A tyrosine in the target's C-terminal helix is the landmark of this site, offering a broad aromatic face in a stretch rich in glutamates. The target is a DUF4065 domain-containing protein from Bacteroidales, possibly a single domain of it, and the binder is a 68-residue miniprotein. All structures and binding effects here are computed, not observed.

Target sequence: MDFSTTVNRDKNGTLLAYICLNVPGINLRKLLKLVYLIDERFVMTRCFPLTWFSYYAWEKGPVASEVYEIKNGGFSDFVCCDKNKEGQNVVSPIRKNDRQSINMDEFSQYEINLIDSVLNEFGHKSADELSDYTHREDSLWTKTVSDKHVVFDDGKSNVAIDLDEMNDDEEKKEIYMEALEYMQICS

Starting binder: MTEKEREKAELVDREMTKGLKEILAPVREAIAEAEAQGGSPEAYRAVYEMMKAAIFALDDQILKIMAL

Predicted structure:
Amino acid sequence: MDFSTTVNRDKNGTLLAYICLNVPGINLRKLLKLVYLIDERFVMTRCFPLTWFSYYAWEKGPVASEVYEIKNGGFSDFVCCDKNKEGQNVVSPIRKNDRQSINMDEFSQYEINLIDSVLNEFGHKSADELSDYTHREDSLWTKTVSDKHVVFDDGKSNVAIDLDEMNDDEEKKEIYMEALEYMQICS
Amino acid sequence: MTEKEREKAELVDREMTKGLKEILAPVREAIAEAEAQGGSPEAYRAVYEMMKAAIFALDDQILKIMAL
Repeated sequence: MDFSTTVNRDKNGTLLAYICLNVPGINLRKLLKLVYLIDERFVMTRCFPLTWFSYYAWEKGPVASEVYEIKNGGFSDFVCCDKNKEGQNVVSPIRKNDRQSINMDEFSQYEINLIDSVLNEFGHKSADELSDYTHREDSLWTKTVSDKHVVFDDGKSNVAIDLDEMNDDEEKKEIYMEALEYMQICS
Repeated sequence: MTEKEREKAELVDREMTKGLKEILAPVREAIAEAEAQGGSPEAYRAVYEMMKAAIFALDDQILKIMAL
């Protein structure tokens, strides 16, 4: 039995359903940005991310490959993805996995408060507004694109965004590595 | 941001970093113990429970730091 794989995936699936519940009608582009902004906020405050998703520097901003795969059935036991009449991918929670049926015991109150803080600040913004925000001068996306000389192919790249670069001293980087060791042991 | 506000933000940052290291140290020791025992599913359950407890203890530490 692979304990770590199941628990981490279920916590992340619960997060995705939670976001969709709190931002009804969310399209996949916006979901991609909100998940990134949540992880960015977690690193800013506790030195390590919530999800441990793999982020890549795309033209429209950071993309978690795991979340992008929702359009192809990723996390289908937590969310579903359907096209609206404009052809946009719209993500919604599976009805039986709403907040009342989902086990929220794996999230601390601090984690919930920080998630809610990001959704309150950014949840009303459009996908384009969020994309613009991730392009801000001091952002990790901007630093990555510049430092790695990213060239986009059809709006995409395979250049990873390293959230640990936000940790600006050795003690913070040490905390990040300790949390990563936990994730590697349990994967 | 005023100088007083900047000084408080820097204090909060230092205290959060220190608290995180203290909370995570037992988790690091639990990982080493699980590896010493061959990494059984039961040993990794103990690591998971220790990390969960550390994250939940962060709630208390944040409240203390924000009271500074």

That tyrosine is the target's Tyr182. The binder's first helix runs along the target's Glu171, Ile175 and Glu178, while its second reaches the target's Phe48 and the stretch from Glu106 to Glu111. Each step makes one replacement in the parent, the best design so far.

In this binder, Leu20 to Trp boosts predicted binding. The leucine, on the first helix, lies against the target's Arg46 and Ile175; the larger indole keeps both and also reaches the target's Phe48. Binder Met16 and Thr17 gain contacts, although Asp13 loses its salt bridge to the target's Lys172. Wider nonpolar coverage may explain the gain, and this variant becomes the parent.

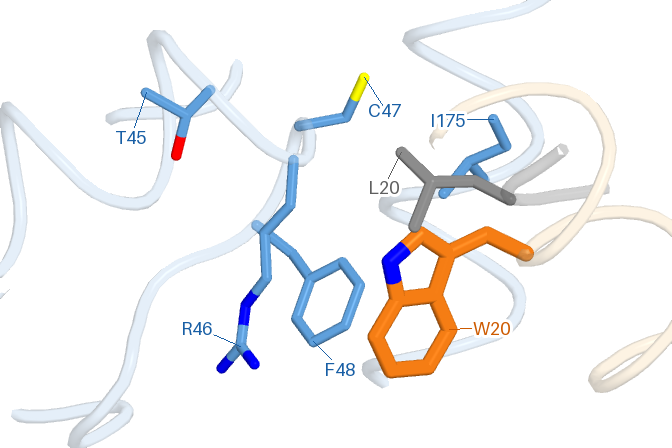
Binder Leu20 to Trp beside target Arg46, Phe48 and Ile175, with the old side chain gray, the new one orange and target residues blue. These views use one predicted model apiece and draw its polar contacts as dashes; some don't hold up in repeat predictions, and the text doesn't count them.

For the Thr17 to Val variant, the computed strength of binding shrinks sharply. Threonine touches the target's Glu171 and Ile175, whereas valine holds only Glu171, and several second-helix contacts also disappear. The side chains are similar in size, so the hydroxyl may suit this charged neighborhood better than a methyl, though no hydrogen bond is seen. Thr17 stays.

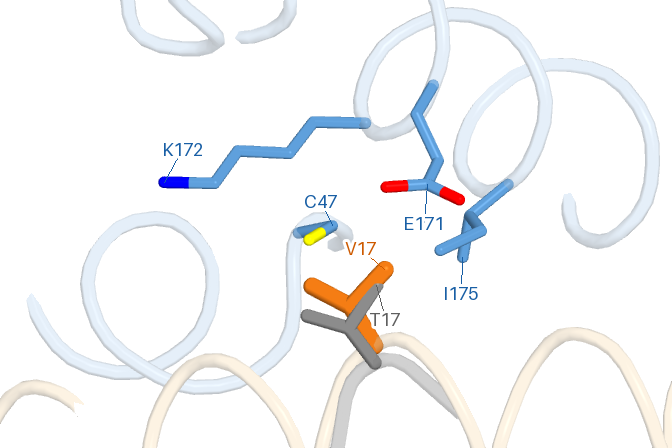
Binder Thr17 to Val near target Glu171, Lys172 and Ile175.

Carrying Tyr48 to Gly, the binder forms a modelled interaction that roughly matches the parent's. This second-helix tyrosine rests on the target's Val7, Tyr182 and Cys186 and hydrogen-bonds to its Glu106; glycine only grazes Tyr182. Binder Ile31 picks up Tyr182 and Cys186, which perhaps compensates. With nothing gained, the parent stands.

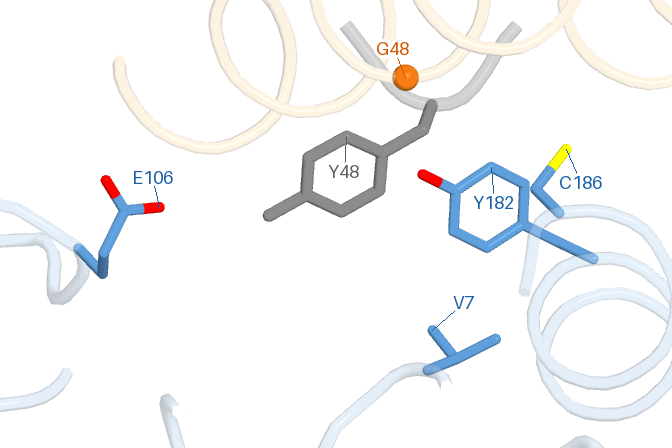
Binder Tyr48 to Gly with target Val7, Glu106, Tyr182 and Cys186.

With Lys21 to Leu, binding drops steeply, per model. Leucine keeps the lysine's contacts with the target's Glu171 and Ile175 and adds Glu174. However, it removes a positive charge from beside these glutamates, which probably costs more than the extra packing returns. The lysine is retained.

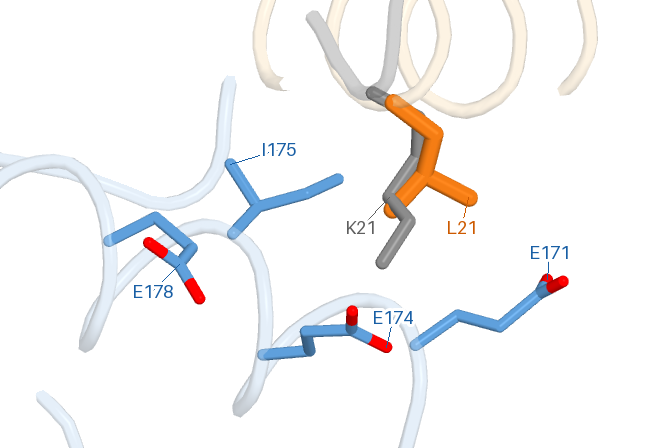
Binder Lys21 to Leu among target Glu171, Glu174, Ile175 and Glu178.

Met66 to Tyr greatly reduces predicted binding. The methionine, near the end of the second helix, leans on the target's Tyr110. The variant cannot be placed reliably, so its contacts are unknown; a rigid ring may not fit where a flexible chain does. It is set aside.

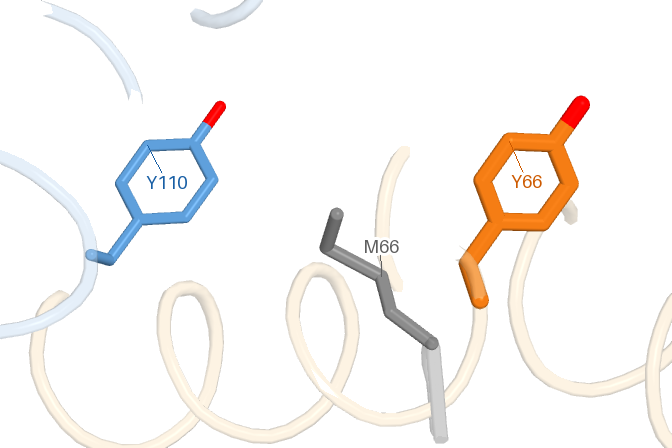
Binder Met66 to Tyr, laid onto the parent's pose, beside target Tyr110.

For the Lys21 to Tyr variant, the expected strength of binding falls a long way. Tyrosine hydrogen-bonds to the target's Glu174 but gives up the lysine's packing on Glu171 and Ile175. Both a nonpolar and a polar neutral residue now fare poorly here, suggesting that the charge matters. Lys21 again stays.

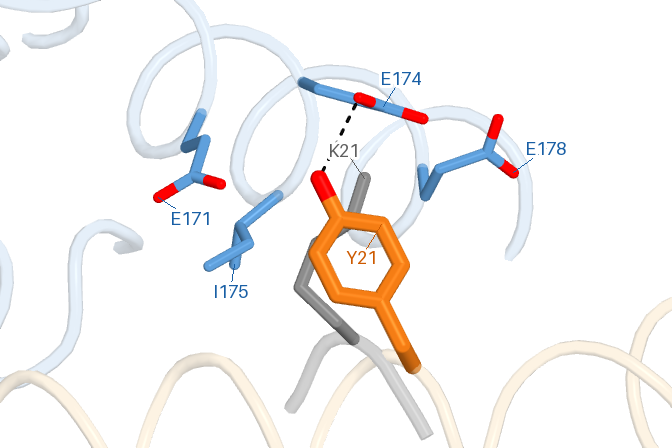
Binder Lys21 to Tyr facing target Glu171, Glu174, Ile175 and Glu178.

Carrying Arg45 to Lys, the binder is predicted to interact more strongly than the parent. The second-helix arginine just brushes the target's Phe3, while lysine hydrogen-bonds to the backbone of the target's Val7. Elsewhere, binder Asp13 regains its salt bridge, Trp20 bonds to the target's Arg46 backbone and Leu24 meets its Tyr182, although binder Tyr48 loses its bond to Glu106. The slimmer side chain may let the whole binder settle differently. This variant is the new parent.

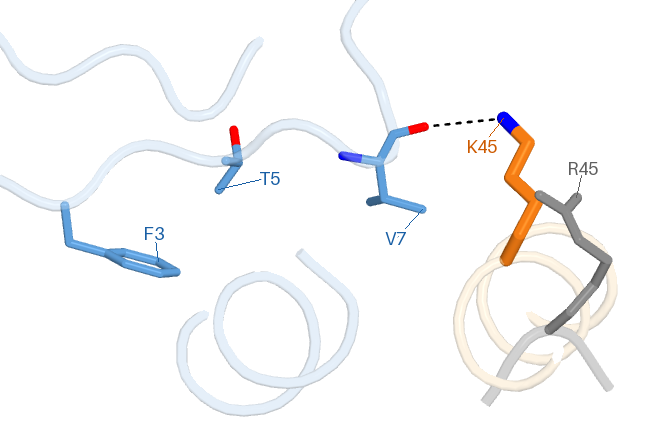
Binder Arg45 to Lys near target Phe3, Thr5 and Val7.

With Trp20 to Leu, binding rises, per model. Leucine forfeits the hydrogen bond to the target's Arg46 backbone, but still covers Arg46, Phe48 and Ile175 and adds Cys47. Binder Leu24 and Met51 also make new contacts with the target's Tyr182. This reverses the first step, so bulk alone is not the explanation: with Lys45 present, leucine reaches Phe48 too. The preference may depend on how the binder sits, or partly reflect variation between predictions. Leu20 is carried forward with Lys45.

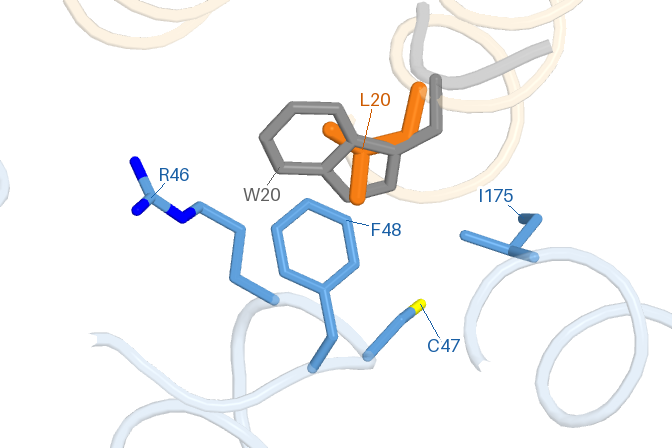
Binder Trp20 to Leu with target Arg46, Cys47, Phe48 and Ile175.

In this binder, Ala25 to Leu does not appreciably alter predicted binding. The alanine hardly reaches the target's Glu178, and leucine finds no lasting partner, presumably because it points toward solvent. The parent is unchanged.

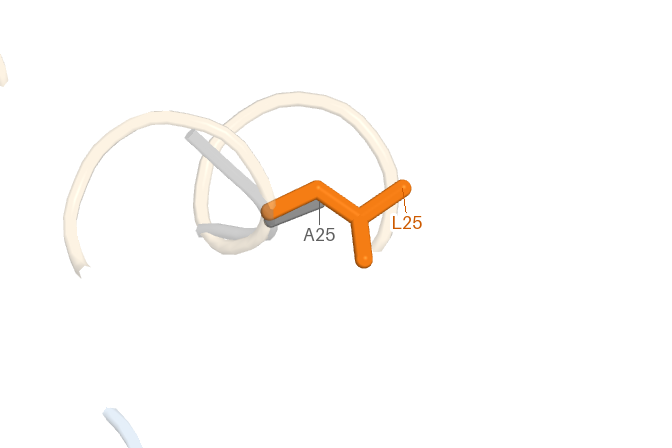
Binder Ala25 to Leu, with no target residue near enough to draw.

For the Leu24 to Met variant, the computed strength of binding persists. Leucine sits among the target's Ile175, Glu178, Ala179 and Tyr182. Methionine lets go of Ile175 and Ala179 but keeps the others, including a backbone hydrogen bond with Tyr182. Either nonpolar chain seems adequate, and leucine remains.

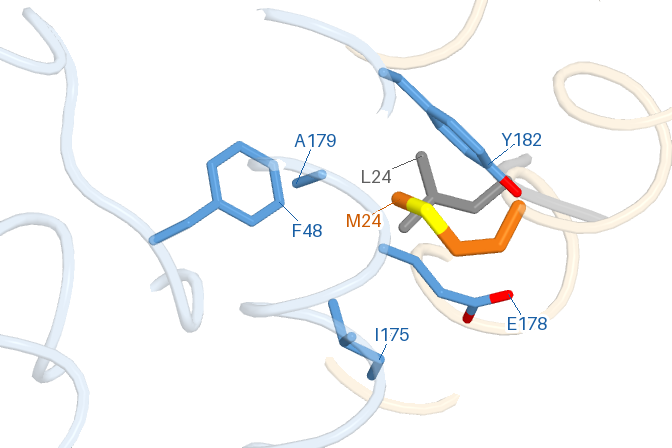
Binder Leu24 to Met amid target Phe48, Ile175, Glu178, Ala179 and Tyr182.

Carrying Glu35 to Ala, the binder forms a predicted interaction about equal to the parent's. The glutamate only skims the target's Ile185 and alanine makes no stable contact, so there appears to be little to lose at this edge. The replacement is not kept.

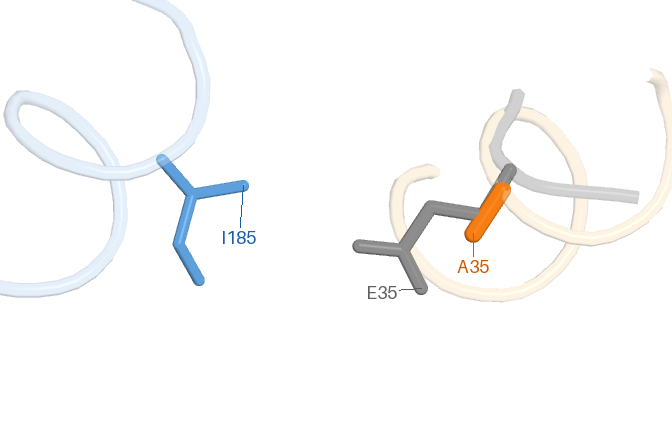
Binder Glu35 to Ala near target Ile185.

With Lys52 to Arg, binding holds steady, per model. Both form a salt bridge from the second helix to the target's Glu106. Arginine adds hydrogen bonds to the backbone of the target's Asp105 and Glu106, but approaches its positively charged Lys11, and binder Leu24 loses its bond with Tyr182. These effects may cancel, and Lys52 stays.

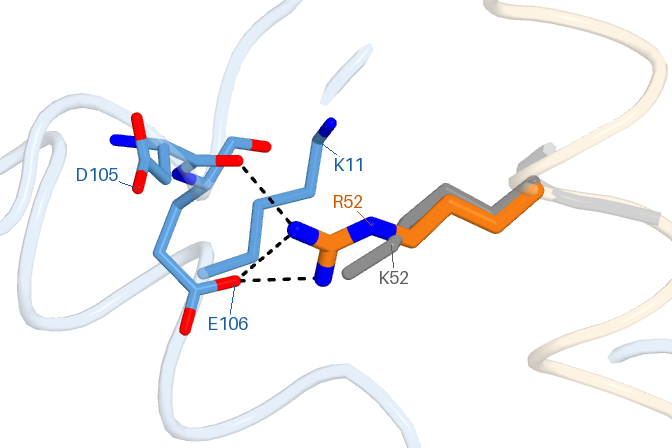
Binder Lys52 to Arg with target Lys11, Asp105 and Glu106.

Asp13 to His severely reduces predicted binding. The aspartate, on the first helix, pairs with the target's Lys172, and the variant yields no dependable model of the complex. A bulkier, largely neutral ring cannot supply that salt bridge, which is a plausible cause. Asp13 is kept.

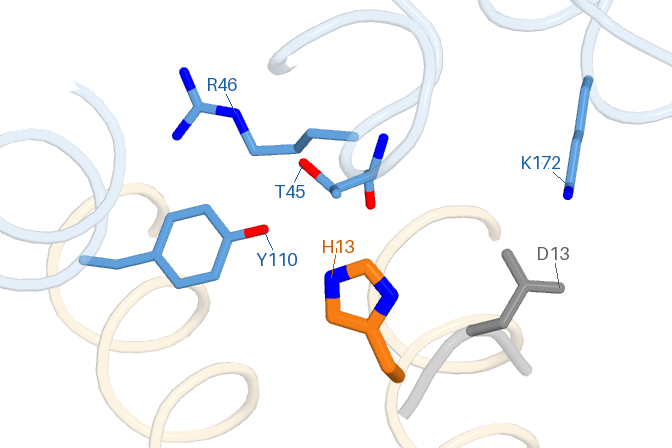
Binder Asp13 to His, laid onto the parent's pose, near target Thr45, Arg46, Tyr110 and Lys172.

For the Val27 to Asn variant, the modelled strength of binding shrinks. Both residues touch the target's Tyr182, but neighboring binder Arg28 loses its contact with that ring. A polar amide is likely a poorer cover for an aromatic face, and asparagine is also less favorable in a helix. Valine stays.

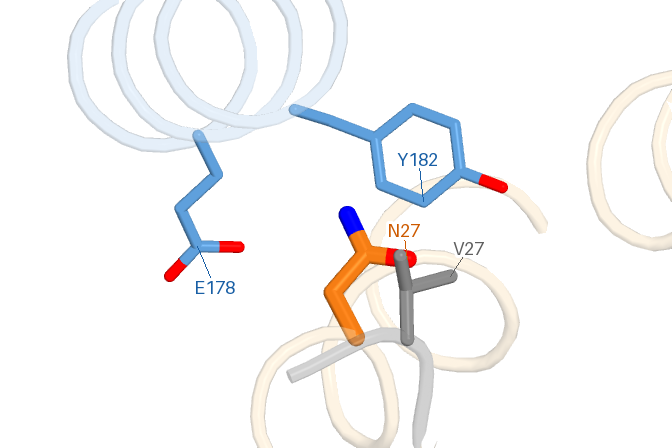
Binder Val27 to Asn beside target Glu178 and Tyr182.

Carrying Ile31 to Lys, the binder is expected to interact more weakly than the parent. Lysine preserves the isoleucine's contacts with the target's Tyr182 and Ile185 and adds a salt bridge to its Glu181. Yet binder Leu24 and Arg28 lose interactions with Tyr182, and Val47 parts from the target's Cys186. The new ion pair apparently does not repay disturbing this nonpolar cluster, and Ile31 remains.

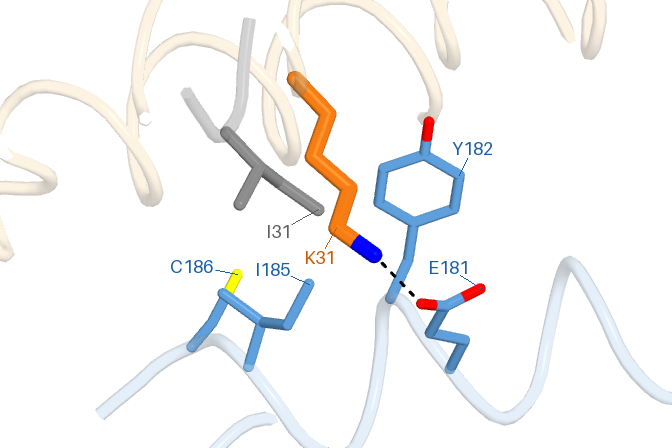
Binder Ile31 to Lys with target Glu181, Tyr182, Ile185 and Cys186.

With Asp59 to Tyr, binding drops heavily, per model. Despite sitting near the target's Glu111, this second-helix aspartate forms a salt bridge with its Arg46, hydrogen-bonds to Ser108 and touches Tyr110. The variant has no trustworthy placement. Lost charge and added bulk could each be responsible, and the parent stands.

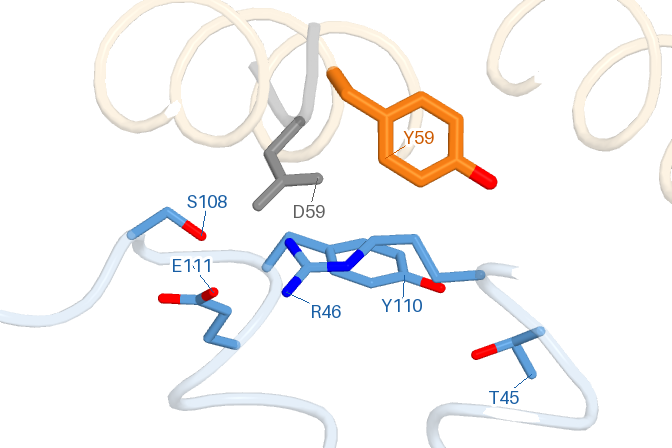
Binder Asp59 to Tyr, laid onto the parent's pose, among target Thr45, Arg46, Ser108, Tyr110 and Glu111.

The best design overall comes from the Trp20 to Leu step. It has a confidently modelled interface and is predicted to bind far better than the start. Since position 20 returns to leucine, the only net replacement is Arg45 to Lys. Lys45 is not among the main contacts of the final model, so local interactions do not fully explain the size of the gain.

Final binder: MTEKEREKAELVDREMTKGLKEILAPVREAIAEAEAQGGSPEAYKAVYEMMKAAIFALDDQILKIMAL

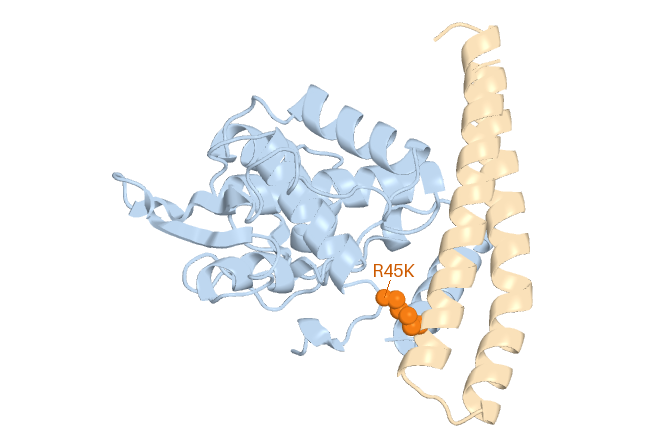
The final complex, with the target pale blue, the binder pale orange and the side chain that differs from the start as orange spheres.

The predictions favor a nonpolar core flanked by matched charges. On the binder, Leu24, Val27 and Ile31 cover the target's Tyr182, with methionine acceptable at 24, while Leu20 fills the patch around the target's Phe48 and Ile175. The favored charges are binder Asp13 opposite the target's Lys172, Asp59 opposite Arg46, Lys21 beside Glu171, and lysine or arginine at 52 facing Glu106. Threonine is preferred over valine at binder position 17, methionine over tyrosine at 66, and lysine over arginine at 45. Binder Ile55, Phe56, Ile62 and Leu63 also pack against the target but are untested, whereas positions 25, 35 and 48 tolerate the replacements tried.

The predictions argue against polar or charged side chains at binder positions 27 and 31, neutral ones at 21, and aromatic rings at 13, 59 and 66, even where a replacement offers a new hydrogen bond or salt bridge.